# A nanobody against an ArsR family regulator

The target is a DNA-binding transcriptional regulator of the ArsR family, from Acidobacteriaceae. The binder is a 115-residue nanobody, and both chains are numbered sequentially, without an antibody numbering scheme.

Target sequence: MPRSQQALSLTQVHLISRAIADETRFQILELIYRDGPMIVGSISGQLSVTAATTSHHVRELARADLISVTKDRQYRLLTGRHSTWRAYLSRLSNLAGDAPPSQDSLQIAVAEHTCISGLPC

Starting design: QVQLVESGGGLVQAGGSLRLSCAASGFESPIIVMYWYRQAPGKEREWVAAILFRSGIKEYADSVKGRFTISRDNAKNTVYLQMNSLKPEDTAVYYCYVQSRGSYWGQGTQVTVSA

The starting design sits across a target loop spanning Gly36 to Ile39 and the strands from Thr70 to Leu77. CDR1 touches both, CDR2 lies along the strands, and CDR3 reaches the target's Ile39 and Ser42. The binder's framework residues Tyr37 and Trp47 meet the target's Asp35 to Pro37.

Every structure and every effect on binding described here comes from computation, not experiment. Each step mutates the incumbent, the best design so far, and is compared with it.

## The Pro37 loop and the neighboring strands

The first step puts isoleucine in place of Tyr35 and methionine in place of Ala50. Tyr35 packs against the target's Pro37 and hydrogen-bonds to its backbone, while Ala50 only grazes it. Predicted affinity is greatly reduced, and no reliable pose emerges. Isoleucine cannot make that hydrogen bond and methionine may crowd the proline, so either could be responsible.

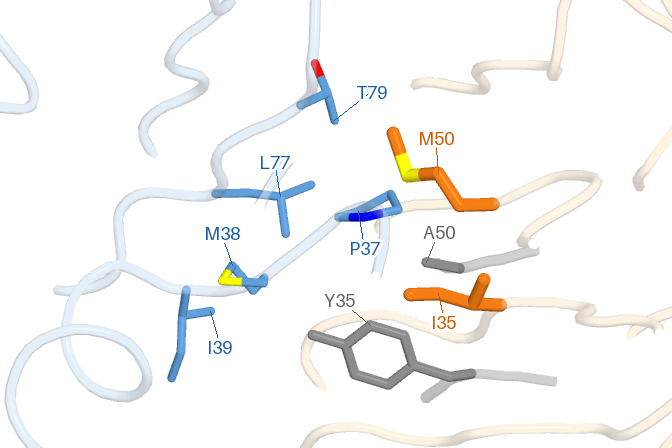
Isoleucine in place of Tyr35 and methionine in place of Ala50 near the target's Pro37, with old side chains gray, new ones orange and target residues blue. These views use one predicted model apiece and draw its polar contacts as dashes; a bond that most other predictions lack is treated as absent in the text.

Next comes alanine in place of Glu59, which rests against the target's Thr79. The binder is predicted to hold the target less firmly. The pose shifts, and alanine scarcely reaches the target's Pro37 and Thr79, suggesting that this position needs a longer side chain.

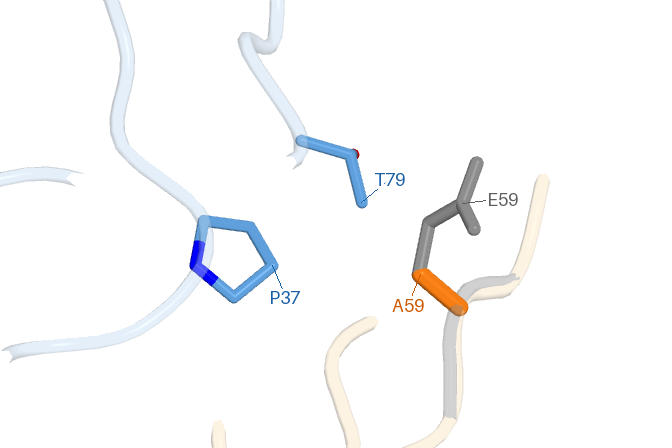
Alanine in place of Glu59 beside the target's Pro37 and Thr79, with the old binder laid onto the new pose.

The following step tries valine in place of Leu52, which packs against the target's Asp72 and Leu77. The modelled association seems to deteriorate. In a shifted pose, valine keeps the target's Leu77 and picks up Pro37 but loses Asp72. It is probably too short to span the strands as leucine does.

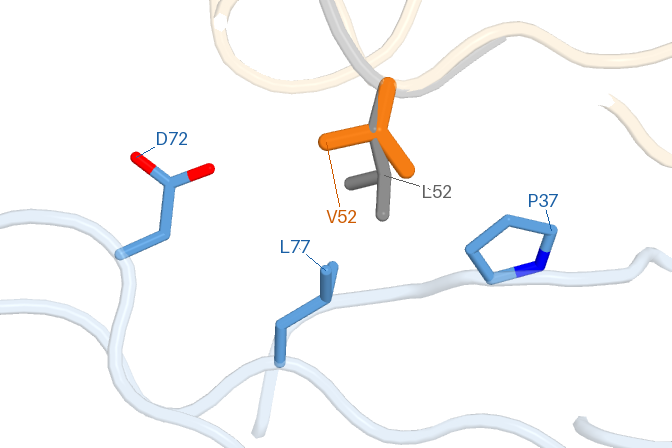
Valine in place of Leu52 near the target's Pro37, Asp72 and Leu77, with the old binder laid onto the new pose.

Still on the starting design, methionine goes in place of Val33, which touches the target's Leu77. Predicted affinity improves, and this becomes the incumbent. Methionine reaches the target's Ile39 as well as Leu77, and the pose shifts so that the binder's Ala50 and Glu59 meet Pro37 and its Ile57 meets Asp72. A long, flexible, nonpolar side chain plausibly fills this hydrophobic patch better.

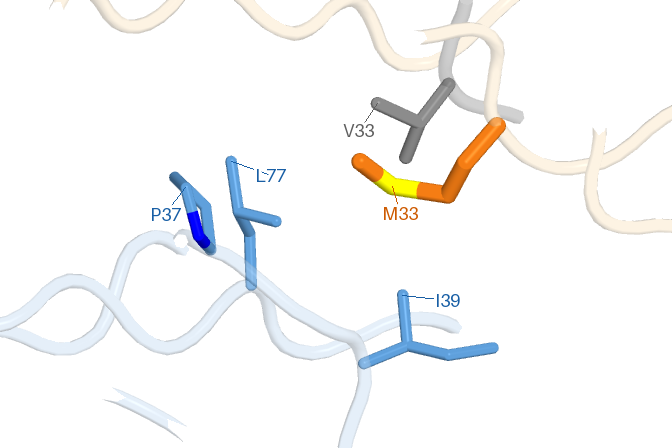
Methionine in place of Val33, with the target's Pro37, Ile39 and Leu77.

## The Asp72 to Tyr75 turn and its flanks

The next mutation is glutamate in place of Arg54, which lies against the target's Arg73, positive charge beside positive charge. The binder is predicted to hold the target about as firmly, and the incumbent stays. Glutamate only brushes that arginine, and the binder's Met33 loses the target's Ile39. With no salt bridge formed, reversing the charge apparently gains little.

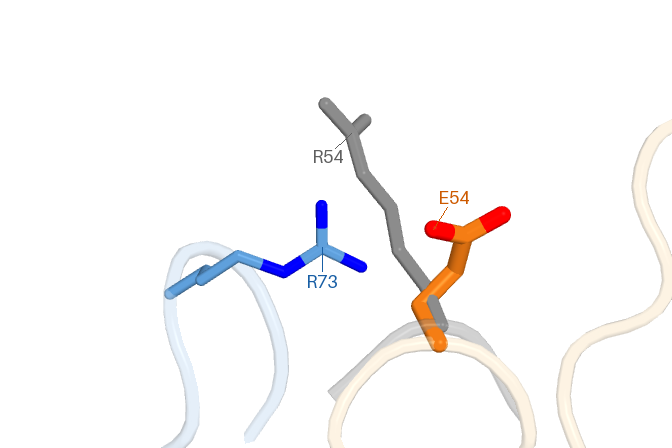
Glutamate in place of Arg54 next to the target's Arg73.

One step combines leucine in place of Ile32 with proline in place of Ser55. Ile32 packs against the target's Ile39 and Tyr75, and Ser55 hydrogen-bonds to its Asp72. The modelled association deteriorates sharply, leaving no dependable pose. Proline removes a hydroxyl and constrains the CDR2 backbone, a plausible cause, though leucine's different branching may also matter.

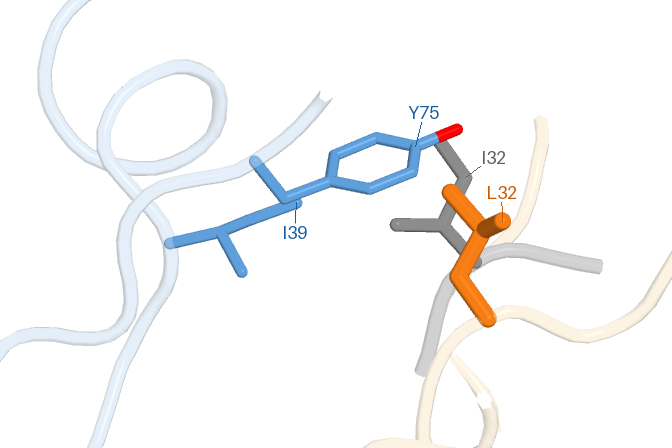
Leucine in place of Ile32, with the target's Ile39 and Tyr75.

Another pair is arginine in place of Ile57 and leucine in place of Glu59. Ile57 lies on the target's Thr70 and Asp72, and Glu59 on its Pro37 and Thr79. Predicted affinity improves, and both mutations join Met33 in the incumbent. Arginine forms a salt bridge with the target's Asp72, while leucine packs against Pro37 and Leu77, although the binder's Met33 and Ala50 each give up a contact. Both residues appear to suit their surroundings, one acidic and one nonpolar, but this step cannot divide the credit.

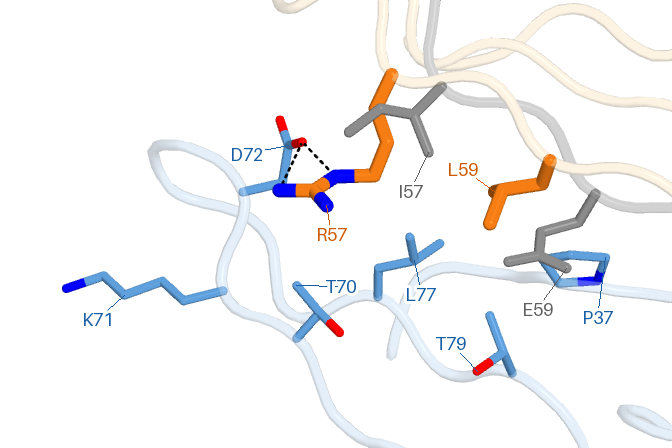
Arginine in place of Ile57 and leucine in place of Glu59, with the target's Pro37, Asp72 and Leu77.

Valine in place of Ile32 trims the side chain lying on the target's Ile39 and Tyr75. The binder is expected to hold the target about as firmly, so Ile32 stays. Valine keeps both contacts, which suggests that isoleucine's extra carbon adds little.

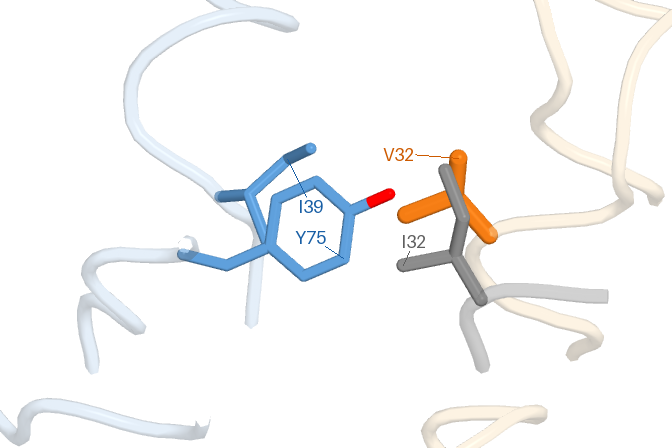
Valine in place of Ile32 beside the target's Ile39 and Tyr75.

Then comes tyrosine in place of Arg57, the salt-bridge partner of the target's Asp72. The modelled association seems to deteriorate. The pose shifts and tyrosine settles on the target's Leu77, packing that apparently fails to replace the charge pair.

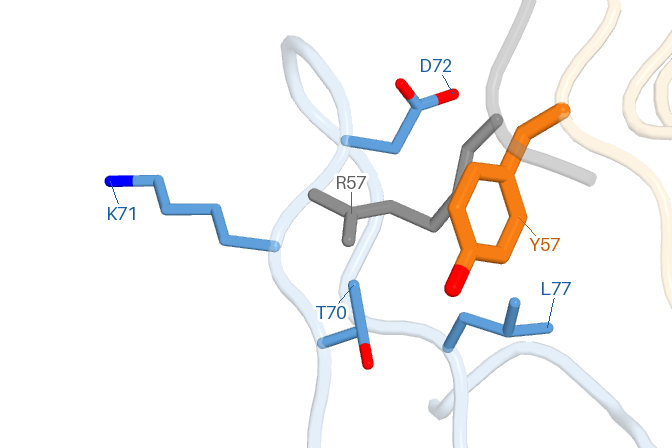
Tyrosine in place of Arg57, with the target's Thr70, Asp72 and Leu77.

## The hydrophobic face around Ile39 and Leu77

A triple mutation puts glycine in place of Ile32, arginine in place of Leu52 and isoleucine in place of Arg54. The old residues touch the target's Ile39 and Tyr75, its Asp72 and Leu77, and its Arg73, respectively. Predicted affinity is greatly reduced, with no credible pose. Glycine strips away packing and arginine brings a charge to a largely nonpolar spot, but their effects cannot be separated from the third change.

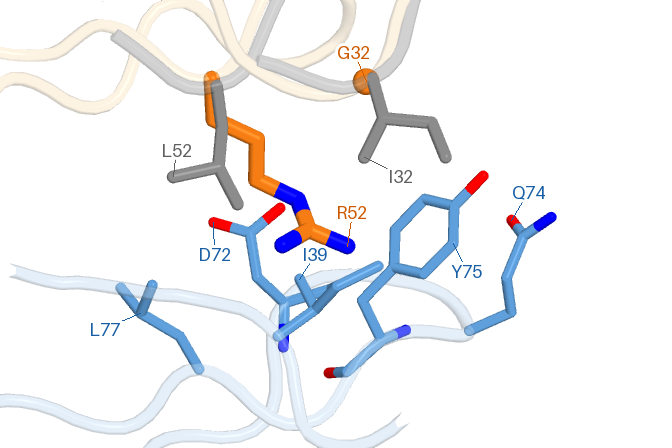
Arginine in place of Leu52 and glycine in place of Ile32 near the target's Ile39, Asp72, Tyr75 and Leu77, with the variant laid onto the earlier design's pose.

Valine in place of Met33, which now packs against the target's Leu77, restores the starting residue. The binder is predicted to hold the target far less firmly. Valine hardly reaches that leucine, and the binder's Arg57 trades its salt bridge with the target's Asp72 for packing on Thr70. Methionine may therefore help seat the binder so that the salt bridge can form.

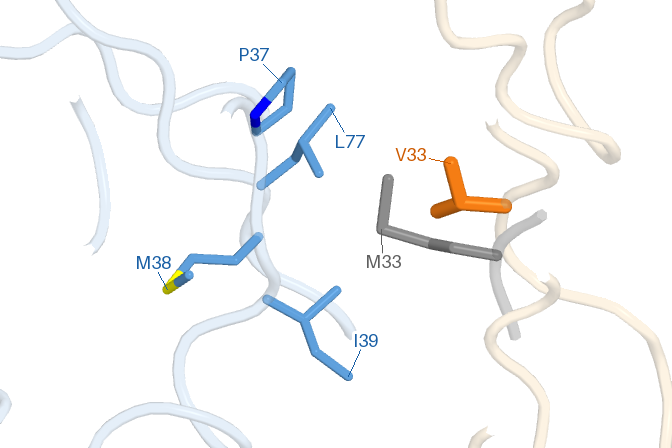
Valine in place of Met33, with the target's Pro37, Met38, Ile39 and Leu77.

The next step has methionine in place of Tyr35, aspartate in place of Ser55 and asparagine in place of Arg57. Tyr35 hydrogen-bonds to the backbone of the target's Pro37, and the other two engage its Asp72. The modelled association seems to deteriorate. In a shifted pose, methionine packs against the proline without the hydrogen bond, and neither aspartate nor asparagine finds a lasting contact. Losing these polar links probably outweighs the packing gained, and aspartate may also repel the target's Asp72.

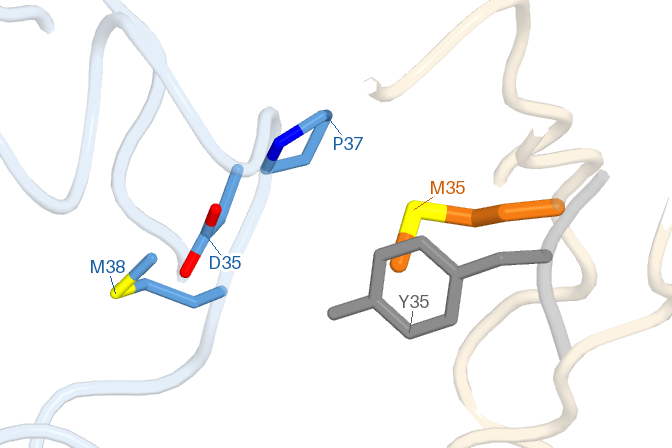
Methionine in place of Tyr35 near the target's Asp35, Pro37 and Met38.

Phenylalanine in place of Ile32 is paired with lysine in place of Arg54. Ile32 lies on the target's Ile39 and Tyr75, and Arg54 on its Arg73. Predicted affinity is greatly reduced. The pose shifts, with phenylalanine keeping both partners and lysine only grazing the target's arginine. The contacts do not explain so large a loss, though the ring may be too bulky.

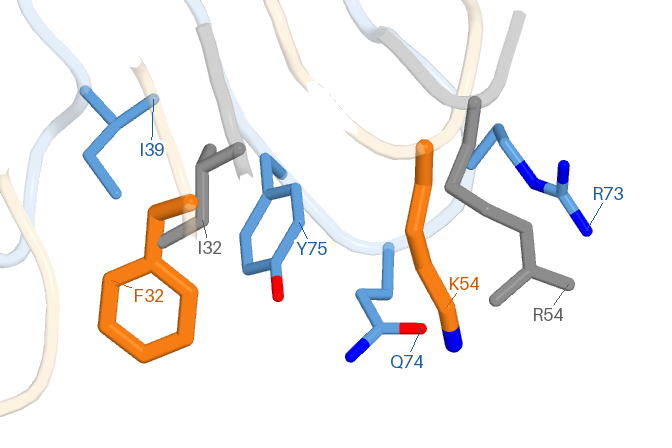
Phenylalanine in place of Ile32 and lysine in place of Arg54, with the target's Ile39, Arg73 and Tyr75.

Another step puts valine in place of Tyr35 and histidine in place of Leu59. Tyr35 bonds to the backbone of the target's Pro37, and Leu59 packs against that proline and Leu77. The binder is predicted to hold the target much less firmly, and no trustworthy pose is found. Losing the hydrogen bond and placing a polar ring on a nonpolar patch could both contribute.

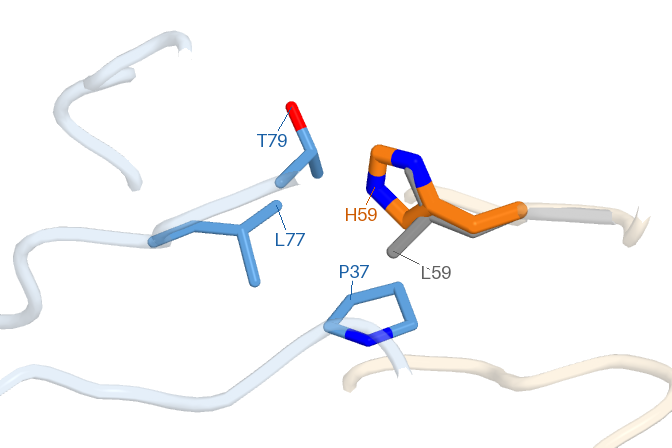
Histidine in place of Leu59 near the target's Pro37, Leu77 and Thr79, with the variant laid onto the earlier design's pose.

## The CDR2 edge and CDR3

Leucine in place of Arg57 comes with glutamate in place of Leu59 and lysine in place of Arg101. Arg57 pairs with the target's Asp72, Leu59 covers its Pro37 and Leu77, and Arg101 has no stable contact. The modelled association seems to deteriorate. Leucine packs against the target's Thr70, Asp72 and Leu77, glutamate touches Pro37 and Thr79, and lysine stays unengaged. The likely cost is the lost salt bridge together with the return of a charge to position 59.

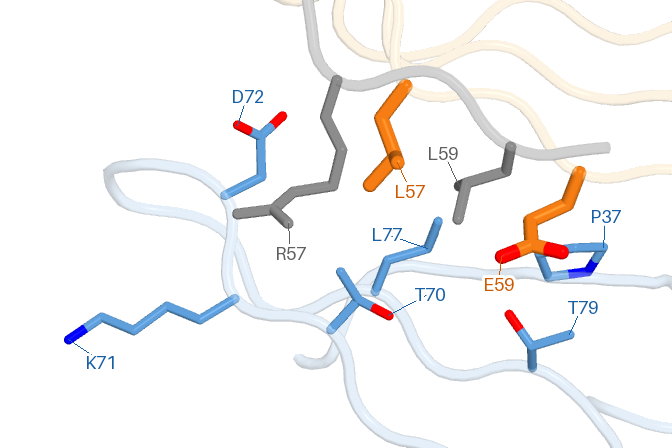
Leucine in place of Arg57 and glutamate in place of Leu59, with the target's Pro37, Thr70, Asp72, Leu77 and Thr79.

Next are phenylalanine in place of Leu52 and alanine in place of Ser55. Leu52 rests on the target's Asp72 and Leu77, and Ser55 hydrogen-bonds to that aspartate. Predicted affinity is greatly reduced. Phenylalanine keeps leucine's partners and adds the target's Tyr75, but alanine cannot make the hydrogen bond, and the binder's Arg54 slips off the target's Arg73. The missing hydroxyl, crowding by the ring, or both may be responsible.

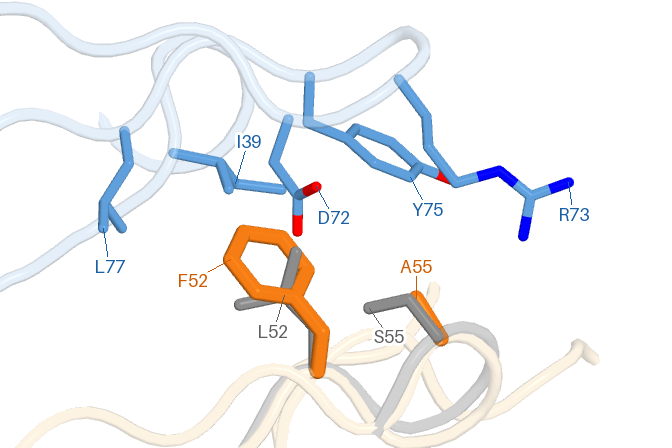
Phenylalanine in place of Leu52 and alanine in place of Ser55 near the target's Asp72, Arg73, Tyr75 and Leu77, with the old binder laid onto the new pose.

A further step puts methionine in place of Phe53, glutamate in place of Arg54 and tyrosine in place of Gln99. Phe53 has no stable contact, Arg54 lies against the target's Arg73, and Gln99 by now only brushes its Ser42. The binder is predicted to hold the target more firmly, and all three mutations are kept. Tyrosine packs along the target's helix at Ser42, Gly45 and Gln46 and hydrogen-bonds to the Gln46 backbone. Glutamate rests on the target's Arg73, and methionine remains unengaged. Tyrosine's new contacts are a plausible source of the gain, since glutamate alone made little difference in an earlier incumbent, but no variant isolates it.

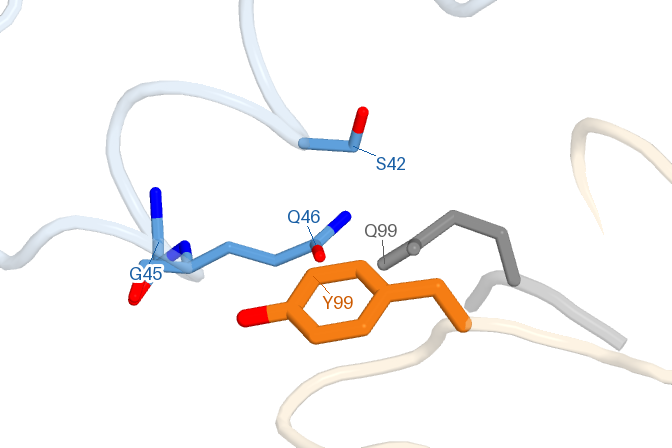
Tyrosine in place of Gln99 beside the target's Ser42, Gly45 and Gln46, with the old binder laid onto the new pose.

## The complex as a whole

That last variant is the best design overall. It differs from the start at Met33, Met53, Glu54, Arg57, Leu59 and Tyr99, and it is predicted to bind far better, with a confidently modelled interface.

Final design: QVQLVESGGGLVQAGGSLRLSCAASGFESPIIMMYWYRQAPGKEREWVAAILMESGRKLYADSVKGRFTISRDNAKNTVYLQMNSLKPEDTAVYYCYVYSRGSYWGQGTQVTVSA

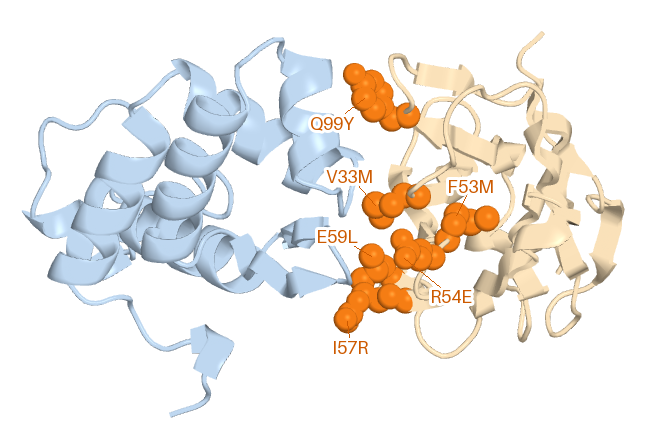
The whole final complex, with the target pale blue, the binder pale orange and side chains that differ from the start as orange spheres.

## What this target wants from a binder

The predictions favor a nonpolar center over the target's Pro37, Met38 and Leu77, supplied by methionine at binder position 33 and leucines at 52 and 59. Beside it, isoleucine or valine at 32 covers the target's Ile39 and Tyr75.

Around that center they favor specific polar links. The binder's Ser55 and Arg57 engage the target's Asp72, and its Tyr35 bonds to the backbone of Pro37. Tyrosine at 99 appears to suit the target's helix, where Gly45 leaves room for a flat ring. In the framework, the binder's Tyr37 and Trp47 cover the target's Asp35 to Pro37 and its Glu44 pairs with Arg34, though none of these is tested by mutation. Position 54 accepts either arginine or glutamate.

The clearest things to avoid are valine at binder positions 33 or 52, alanine at 59, and tyrosine in place of Arg57. Replacing Tyr35 or Ser55, or putting phenylalanine at 32 or 52, also accompanies weaker predicted binding each time, although only in combination with other mutations.